# Fitting a minibinder to a GIY-YIG nuclease family protein

The target is a GIY-YIG nuclease family protein from Actinomycetes, possibly a single domain of it. Its binding site spans strands, a helix and nearby loops.

Target sequence: MRPSPVPAAAGVYGWHFKQTPHPNLDAGRLLYVGIAPRYMANRTSTQNLRKRVRYHYRGNAAGSTLRLTLGCLLGLVLRRVGSGKRMTFGMAGEATLTQWMADNARVCWIEQSEPWDLESRLISQLDLPLNLDQNRHHAFHSRL

Starting minibinder, 63 residues long: MFSATGLTEEQYRELKRRLLRQFPVEVTGEPDDGTVRLNIIADSEELAIEAIKAFARIYSEVR

Computed backbone of the complex, before any changes:
Amino acid sequence: MRPSPVPAAAGVYGWHFKQTPHPNLDAGRLLYVGIAPRYMANRTSTQNLRKRVRYHYRGNAAGSTLRLTLGCLLGLVLRRVGSGKRMTFGMAGEATLTQWMADNARVCWIEQSEPWDLESRLISQLDLPLNLDQNRHHAFHSRL
Amino acid sequence: MFSATGLTEEQYRELKRRLLRQFPVEVTGEPDDGTVRLNIIADSEELAIEAIKAFARIYSEVR
């Protein structure tokens, strides 16, 4: 057992990969950037880098766009959960993805109490293929 | 400060060498469960962003 090196603080995080999930992506590049907290939080937000990074490693595709994108690129099949419109890869698929991430995903971060401007600048200046939905005014405008 | 986990010692040494040649930043490494955690300390956000861009490019080359 090992403690997480990711701080329990606000900031910007990124993911880079020892091995890509798809031949058209460059392994080892910074491929996804996110923030914690996601919102313009008041003093009461409890979201932090450690919690958000952990969720990407151990959550599911319904709660993590990173997991959704990676799982689809790895060829995992989305399944409807319950009677709603939530989609995950199911118990076995999510477990496969969790193991793949344990083997291949590597995290980086910048601790920053107000991460929103920094995230915007990084997204605009880096080639972040997995941030397609978050890369934008485009993603913002096309959200229906 | 920018931090990145999961580097080999060889990756750390080469990243440090290249970053220090290009940027007036501080680069340190810490042991982290059999790997190296790299830190970049820059005096401005603009310098930090440029160093992070270089990190991403170099890391893809030295992996």
């Amino acid at each position: 057992m090992r403690p997480s090196p990711v701080p329990a603080a606000a900031g910007v995080y990124g993911w880079h990969f020892k091995q890509t999930p798809h031949p058209n992506l460059d392994a080892g590049r910074l491929l996804y950037v996110g923030i914690a907290p996601r919102y313009m939080a008041n003093r009461t937000s409890t979201q932090n880098l450690r919690k958000r990074v952990r969720y990407h490693y151990r959550g599911n595709a319904a709660g993590s766009t990173l997991r959704l994108t990676l799982g689809c690129l790895l060829g995992l099949v989305l399944r409807r959960v319950g009677s709603g419109k939530r989609m995950t890869f199911g118990m076995a698929g999510e477990a496969t993805l969790t193991q793949w991430m344990a083997d291949n995903a590597r995290v980086c971060w910048i601790e920053q109490s107000e991460p929103w401007d920094l995230e915007s600048r990084l997204i605009s200046q880096l080639d972040l293929p997995l941030n397609l939905d978050q890369n934008r005014h485009h993603a913002f405008h096309s959200r229906l | 400060m920018f931090s990145a986990t999961g580097l080999t010692e060889e990756q750390y040494r080469e990243l440090k060498r290249r970053l220090l040649r290009q940027f007036p930043v501080e680069v340190t490494g810490e042991p982290d469960d059999g790997t190296v955690r790299l830190n970049i300390i820059a005096d401005s956000e603009e310098l930090a962003i440029e160093a992070i861009k270089a990190f991403a490019r170099i890391y893809s080359e030295v992996r």

All structures and binding outcomes here are computed, so experiments might tell a different story. Each variant is made from the running best, initially the starting design, and compared with it.

## 1. Phe2 to Leu

Can leucine replace Phe2 in the binder's first strand? The mutation is predicted to weaken binding and is dropped. Phenylalanine rests against the target's Cys108 and Ile110, whereas the leucine variant cannot be placed reliably. The aromatic ring may cover this patch better.

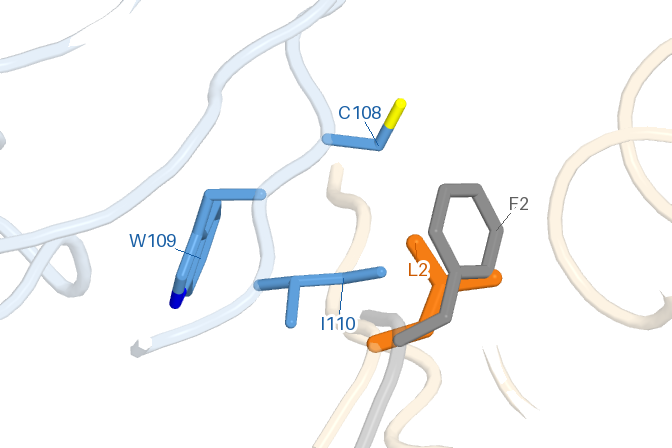
Phe2 to Leu, with the old side chain gray, the new one orange and target Cys108, Trp109 and Ile110 blue. Only one of the repeated predictions is pictured each time, with dashes for its possible hydrogen bonds; only those that persist from model to model count as bonds in the text.

## 2. Ser3 to Val

What if neighbouring Ser3 becomes valine? Predicted affinity is about the same, so serine stays. Both residues touch target Trp109 and hydrogen-bond to it backbone to backbone, which needs no hydroxyl. Other contacts shift, including the loss of those with target Ile110, to little net effect.

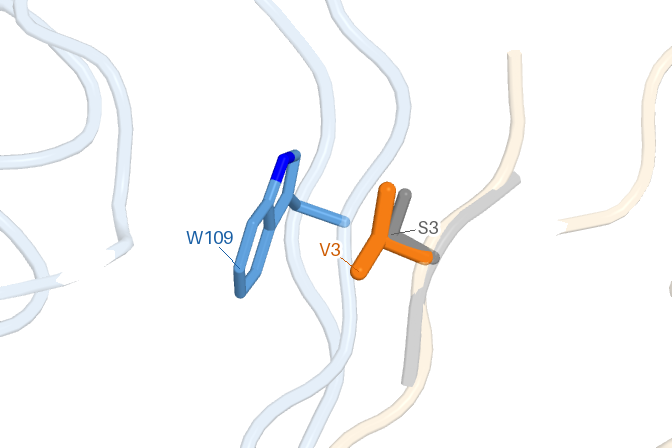
Ser3 to Val beside target Trp109.

## 3. Phe2 to His

How does a different ring, histidine, fare in place of Phe2? This variant is expected to be a much weaker binder and is set aside. No dependable bound arrangement emerges, perhaps because a polar ring poorly matches the target's nonpolar Cys108 and Ile110.

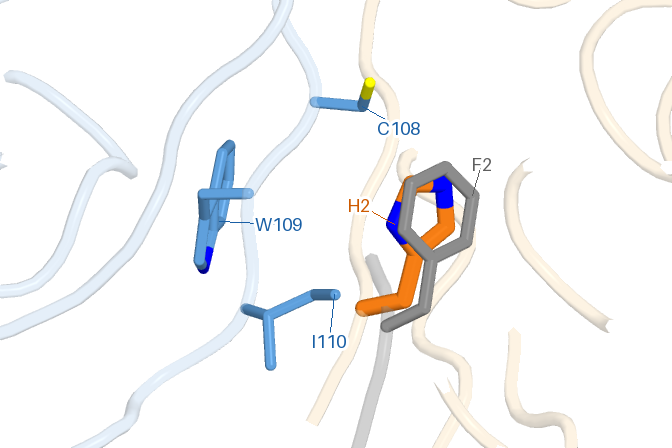
Phe2 to His near target Cys108, Trp109 and Ile110.

## 4. Arg63 to Gln

What follows from changing the binder's last residue, Arg63, to glutamine? The mutation is expected to enhance affinity and enters the running best. Arginine leans on target Ala27, while glutamine meets target Gly28 and hydrogen-bonds to the backbone of target Lys18. A neutral amide may suit these loops, though binder Gly6 also gains a backbone hydrogen bond to target Arg106.

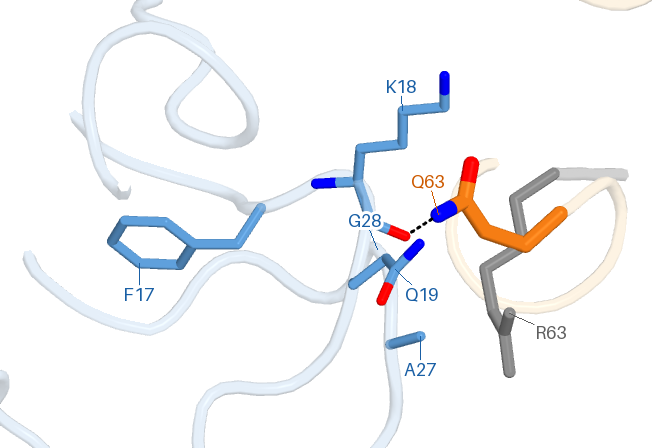
Arg63 to Gln among target Lys18, Ala27 and Gly28.

## 5. Ser3 to Asp

Does the first strand accept a charge, with Ser3 changed to aspartate? Binding is predicted to weaken sharply, so serine remains. The running best pairs with target Trp109 here, but the variant's placement is uncertain. Since valine is tolerated, the likely trouble is aspartate's charge or its poor fit to strand geometry.

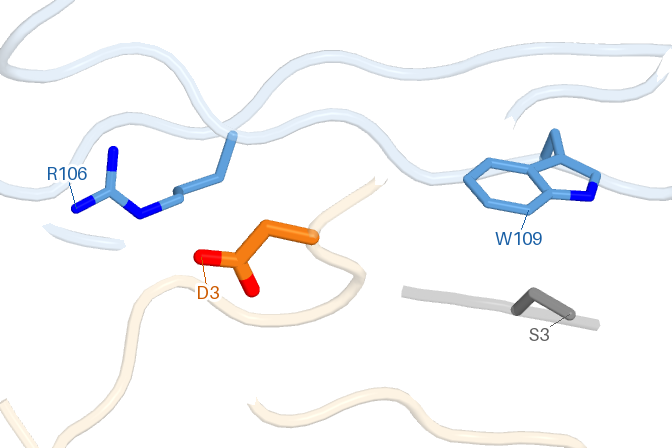
Ser3 to Asp, overlaid on the earlier design's pose, with target Arg106 and Trp109.

## 6. Glu46 to Asp

Does shortening Glu46 to aspartate matter in the binder's second helix? It is predicted to strengthen binding and is carried forward. Either acid forms a salt bridge with target Arg121, so the contacts do not explain the gain. Possibly the shorter side chain gives up less freedom in making that bridge.

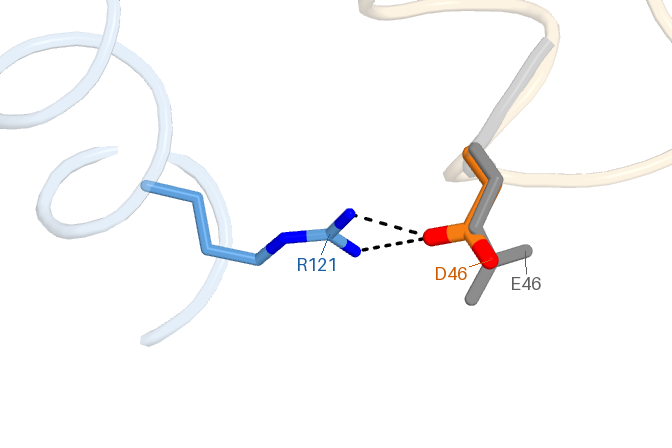
Glu46 to Asp beside target Arg121.

## 7. Glu45 to Tyr

What about turning the adjacent Glu45 into tyrosine? This is expected to reduce affinity greatly, and glutamate is kept. Glutamate lies against target Leu118 and pairs with the positive charge of target Arg121. The variant lacks a reliable docked position, plausibly because tyrosine cannot supply that salt bridge.

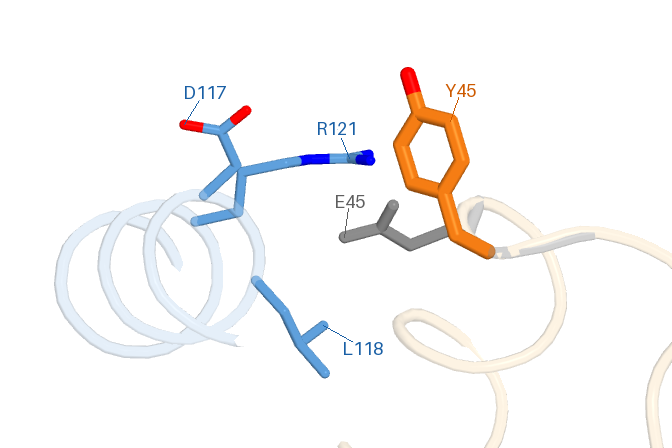
Glu45 to Tyr, overlaid on the earlier design's pose, with target Asp117, Leu118 and Arg121.

## 8. Tyr59 to Asn

Near the end of that helix, what does Tyr59 to Asn do? The variant is expected to be a stronger binder and becomes the running best. Just before the mutation, tyrosine simply touches target His16 and Gly28. Asparagine keeps the glycine contact and hydrogen-bonds to both the histidine and the glycine backbone, suggesting that a compact polar group fits here.

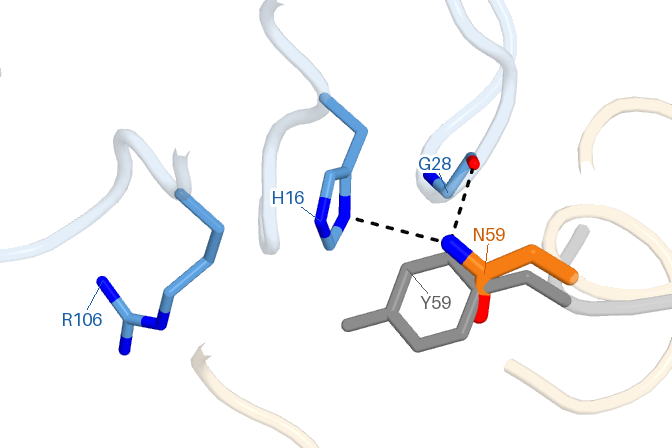
Tyr59 to Asn with target His16, Gly28 and Arg106.

## 9. Lys53 to Gln

How does an amide do mid-helix, with Lys53 changed to glutamine? The mutation is expected to reduce affinity, so lysine stays. Lysine touches target Gln125 and Leu126 and hydrogen-bonds to the former. Glutamine bonds to that residue's backbone but nestles only against the leucine, so lysine's longer reach may matter.

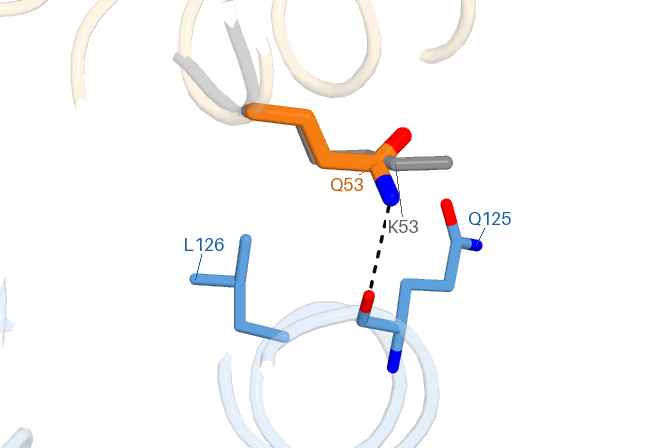
Lys53 to Gln beside target Gln125 and Leu126.

## 10. Ile49 to Phe

What happens when Ile49, a turn earlier, grows into phenylalanine? The change is predicted to weaken binding and is not kept. The ring retains isoleucine's contacts with target Leu118, Arg121 and Leu122 and adds Gln125. However, binder Glu45 loses its salt bridge and its contact with target Leu118, so the extra bulk may cost a neighbour more than it gains.

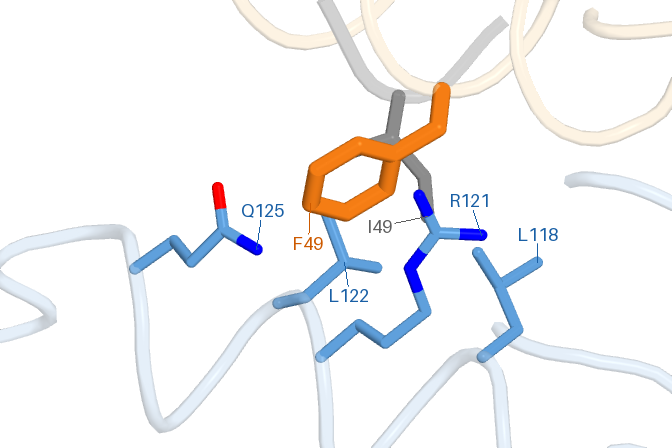
Ile49 to Phe against target Leu118, Arg121, Leu122 and Gln125.

## 11. Thr5 to Ser

Can serine stand in for Thr5, in the loop after the first strand? A weaker binder is expected, and threonine remains. Both hydrogen-bond to the backbone of target Val107 and touch target Trp109. With serine, a backbone hydrogen bond to target His16 disappears, although binder Gly6 gains one to target Arg106. Threonine's methyl group may help shape the loop.

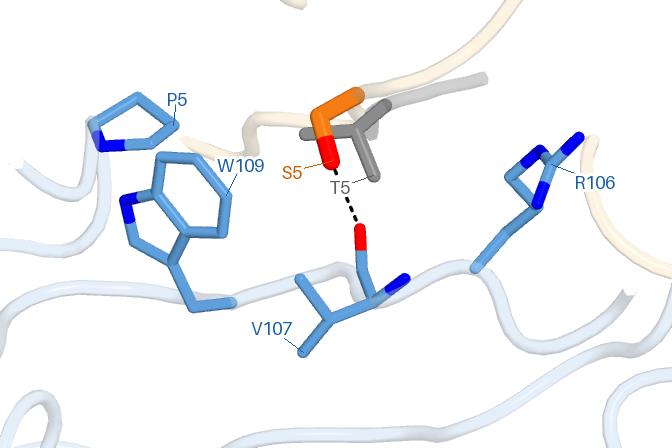
Thr5 to Ser near target Pro5, Arg106, Val107 and Trp109.

## 12. Phe2 to Trp

How does enlarging Phe2 to tryptophan turn out? It is expected to reduce affinity, so phenylalanine is retained. In the running best, phenylalanine touches only target Cys108, while tryptophan also reaches target Trp109 and Ile110. Binder Ala4 and Ile52 gain contacts too, which leaves the loss unexplained.

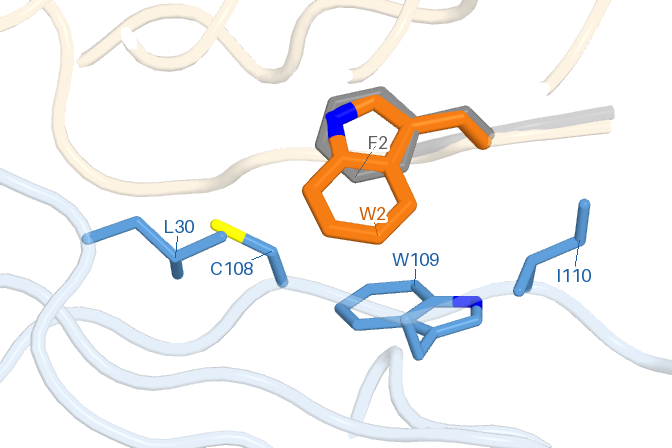
Phe2 to Trp with target Leu30, Cys108, Trp109 and Ile110.

## 13. Asp33 to Thr

What comes of replacing Asp33, in a binder loop, with threonine? Binding is predicted to be essentially unchanged, and aspartate stays. Its salt bridge with target Arg2 is lost, and threonine finds no lasting partner. Binder Asp32 also pairs with that arginine, which may cushion the loss.

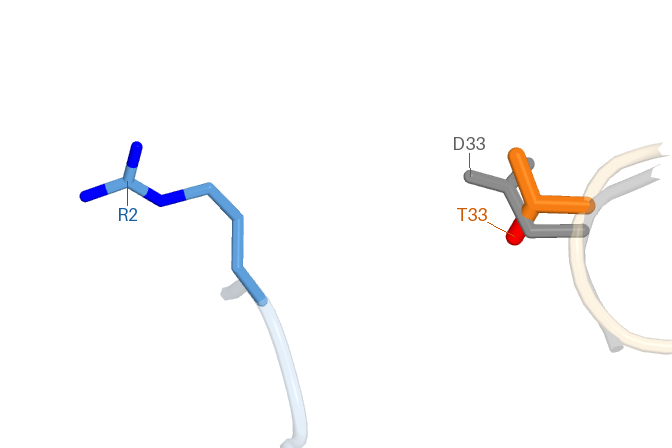
Asp33 to Thr near target Arg2.

## 14. Ala56 to Ser

Does adding a hydroxyl to the second helix, through Ala56 to Ser, make a difference? The mutation is predicted to strengthen binding and joins the running best. Alanine only grazes the target loop from Gly28 to Leu30. Serine settles against target Leu30 and hydrogen-bonds to its backbone, a plausible source of the gain, while binder Ile52 picks up a contact with target Leu122.

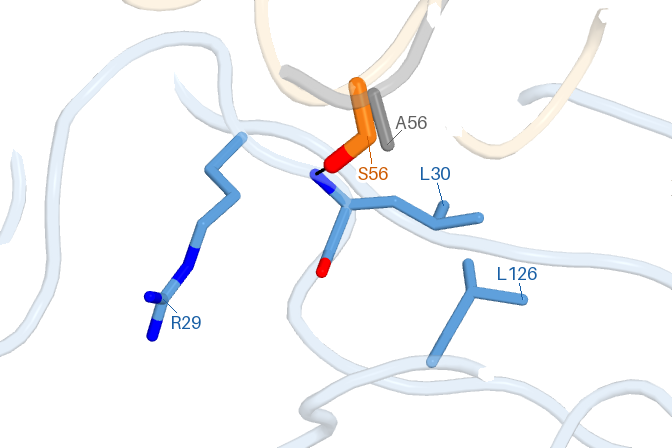
Ala56 to Ser beside target Arg29, Leu30 and Leu126.

## 15. Glu10 to Ala

What if Glu10, in the first helix, is trimmed to alanine? Affinity is expected to hold about level, and the mutation is not adopted. Neither side chain makes sustained contact with the target, which probably explains the indifference.

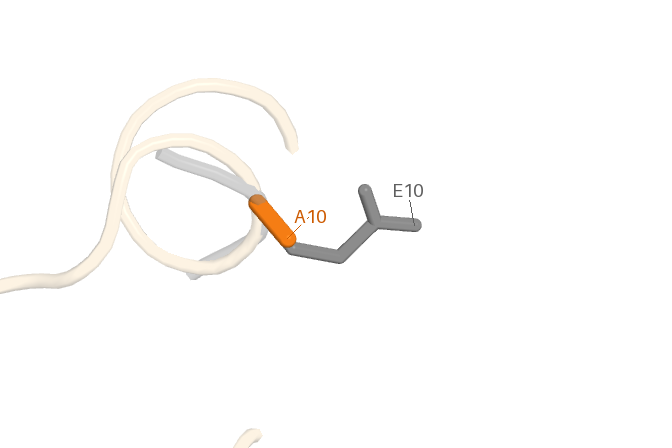
Glu10 to Ala, with no target residue near enough to draw.

## 16. Leu38 to Ile

Does side-chain branching count in the third strand, when Leu38 becomes isoleucine? The variant is expected to bind about equally well, so leucine stays. Neither residue engages the target consistently, and a new contact between binder Ala4 and target Cys108 brings no evident benefit.

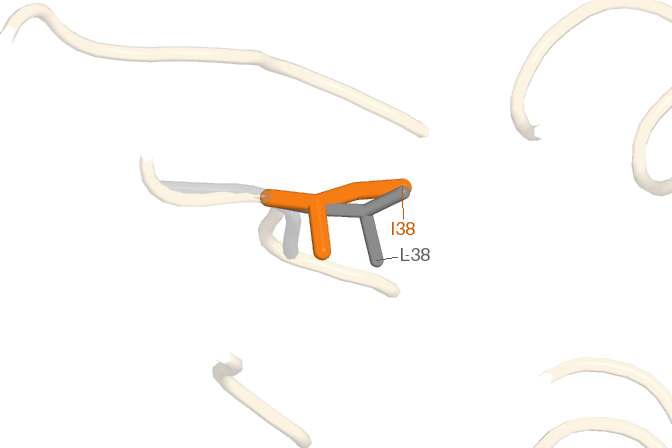
Leu38 to Ile, with no target residue close enough to show.

## 17. Gly6 to Asn

What does giving loop residue Gly6 an asparagine side chain do? Predicted binding hardly changes, and glycine is kept. Asparagine rests against target Arg106, which glycine merely brushes, but binder Thr5 loses its backbone hydrogen bond to target His16. The effects may cancel.

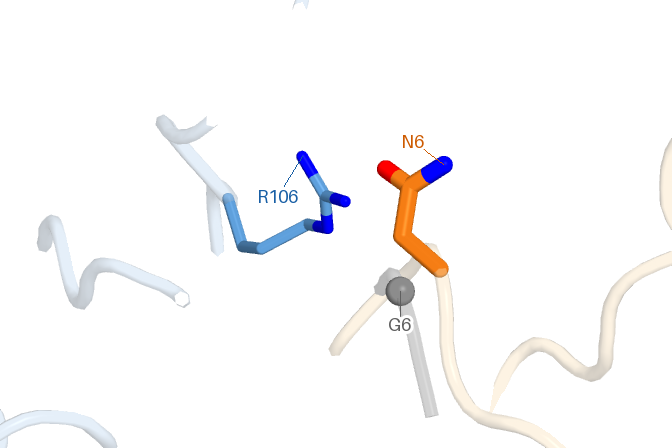
Gly6 to Asn beside target Arg106.

## What this target wants from a binder

The best design overall is variant 14, which combines Glu46 to Asp, Ala56 to Ser, Tyr59 to Asn and Arg63 to Gln. It is expected to be a much stronger binder than the starting design, and its interface is modelled with confidence.

Final sequence: MFSATGLTEEQYRELKRRLLRQFPVEVTGEPDDGTVRLNIIADSEDLAIEAIKAFSRINSEVQ

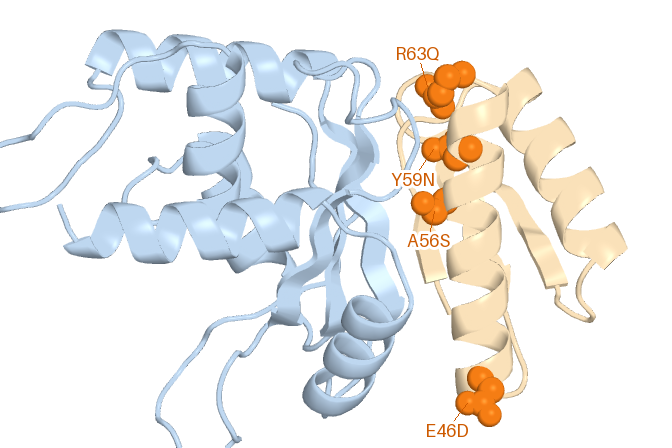
The whole final complex, with the target pale blue, the binder pale orange and side chains that differ from the start as orange spheres.

Along the target strand from Val107 to Trp109, the predictions favor backbone pairing through binder positions 3 and 5. They prefer serine or valine to aspartate at 3, threonine to serine at 5, and phenylalanine to leucine, tryptophan and especially histidine at 2.

Against the target helix, they favor acids facing target Arg121, with glutamate at binder position 45 and aspartate at 46. Binder Ile49 and Ile52 supply nonpolar contact, and Lys53 reaches target Leu126. Tyrosine at 45, phenylalanine at 49 and glutamine at 53 are best avoided.

Beside the target loop from Ala27 to Leu30, they favor neutral polar side chains able to hydrogen-bond: binder Ser56, Asn59 and Gln63, although the last keeps only packing contacts in the final model. Binder positions 6, 10, 33 and 38 tolerate the mutations tried. Overall, the predictions favor well-placed polar groups and preserved salt bridges to target Arg121 over added aromatic bulk.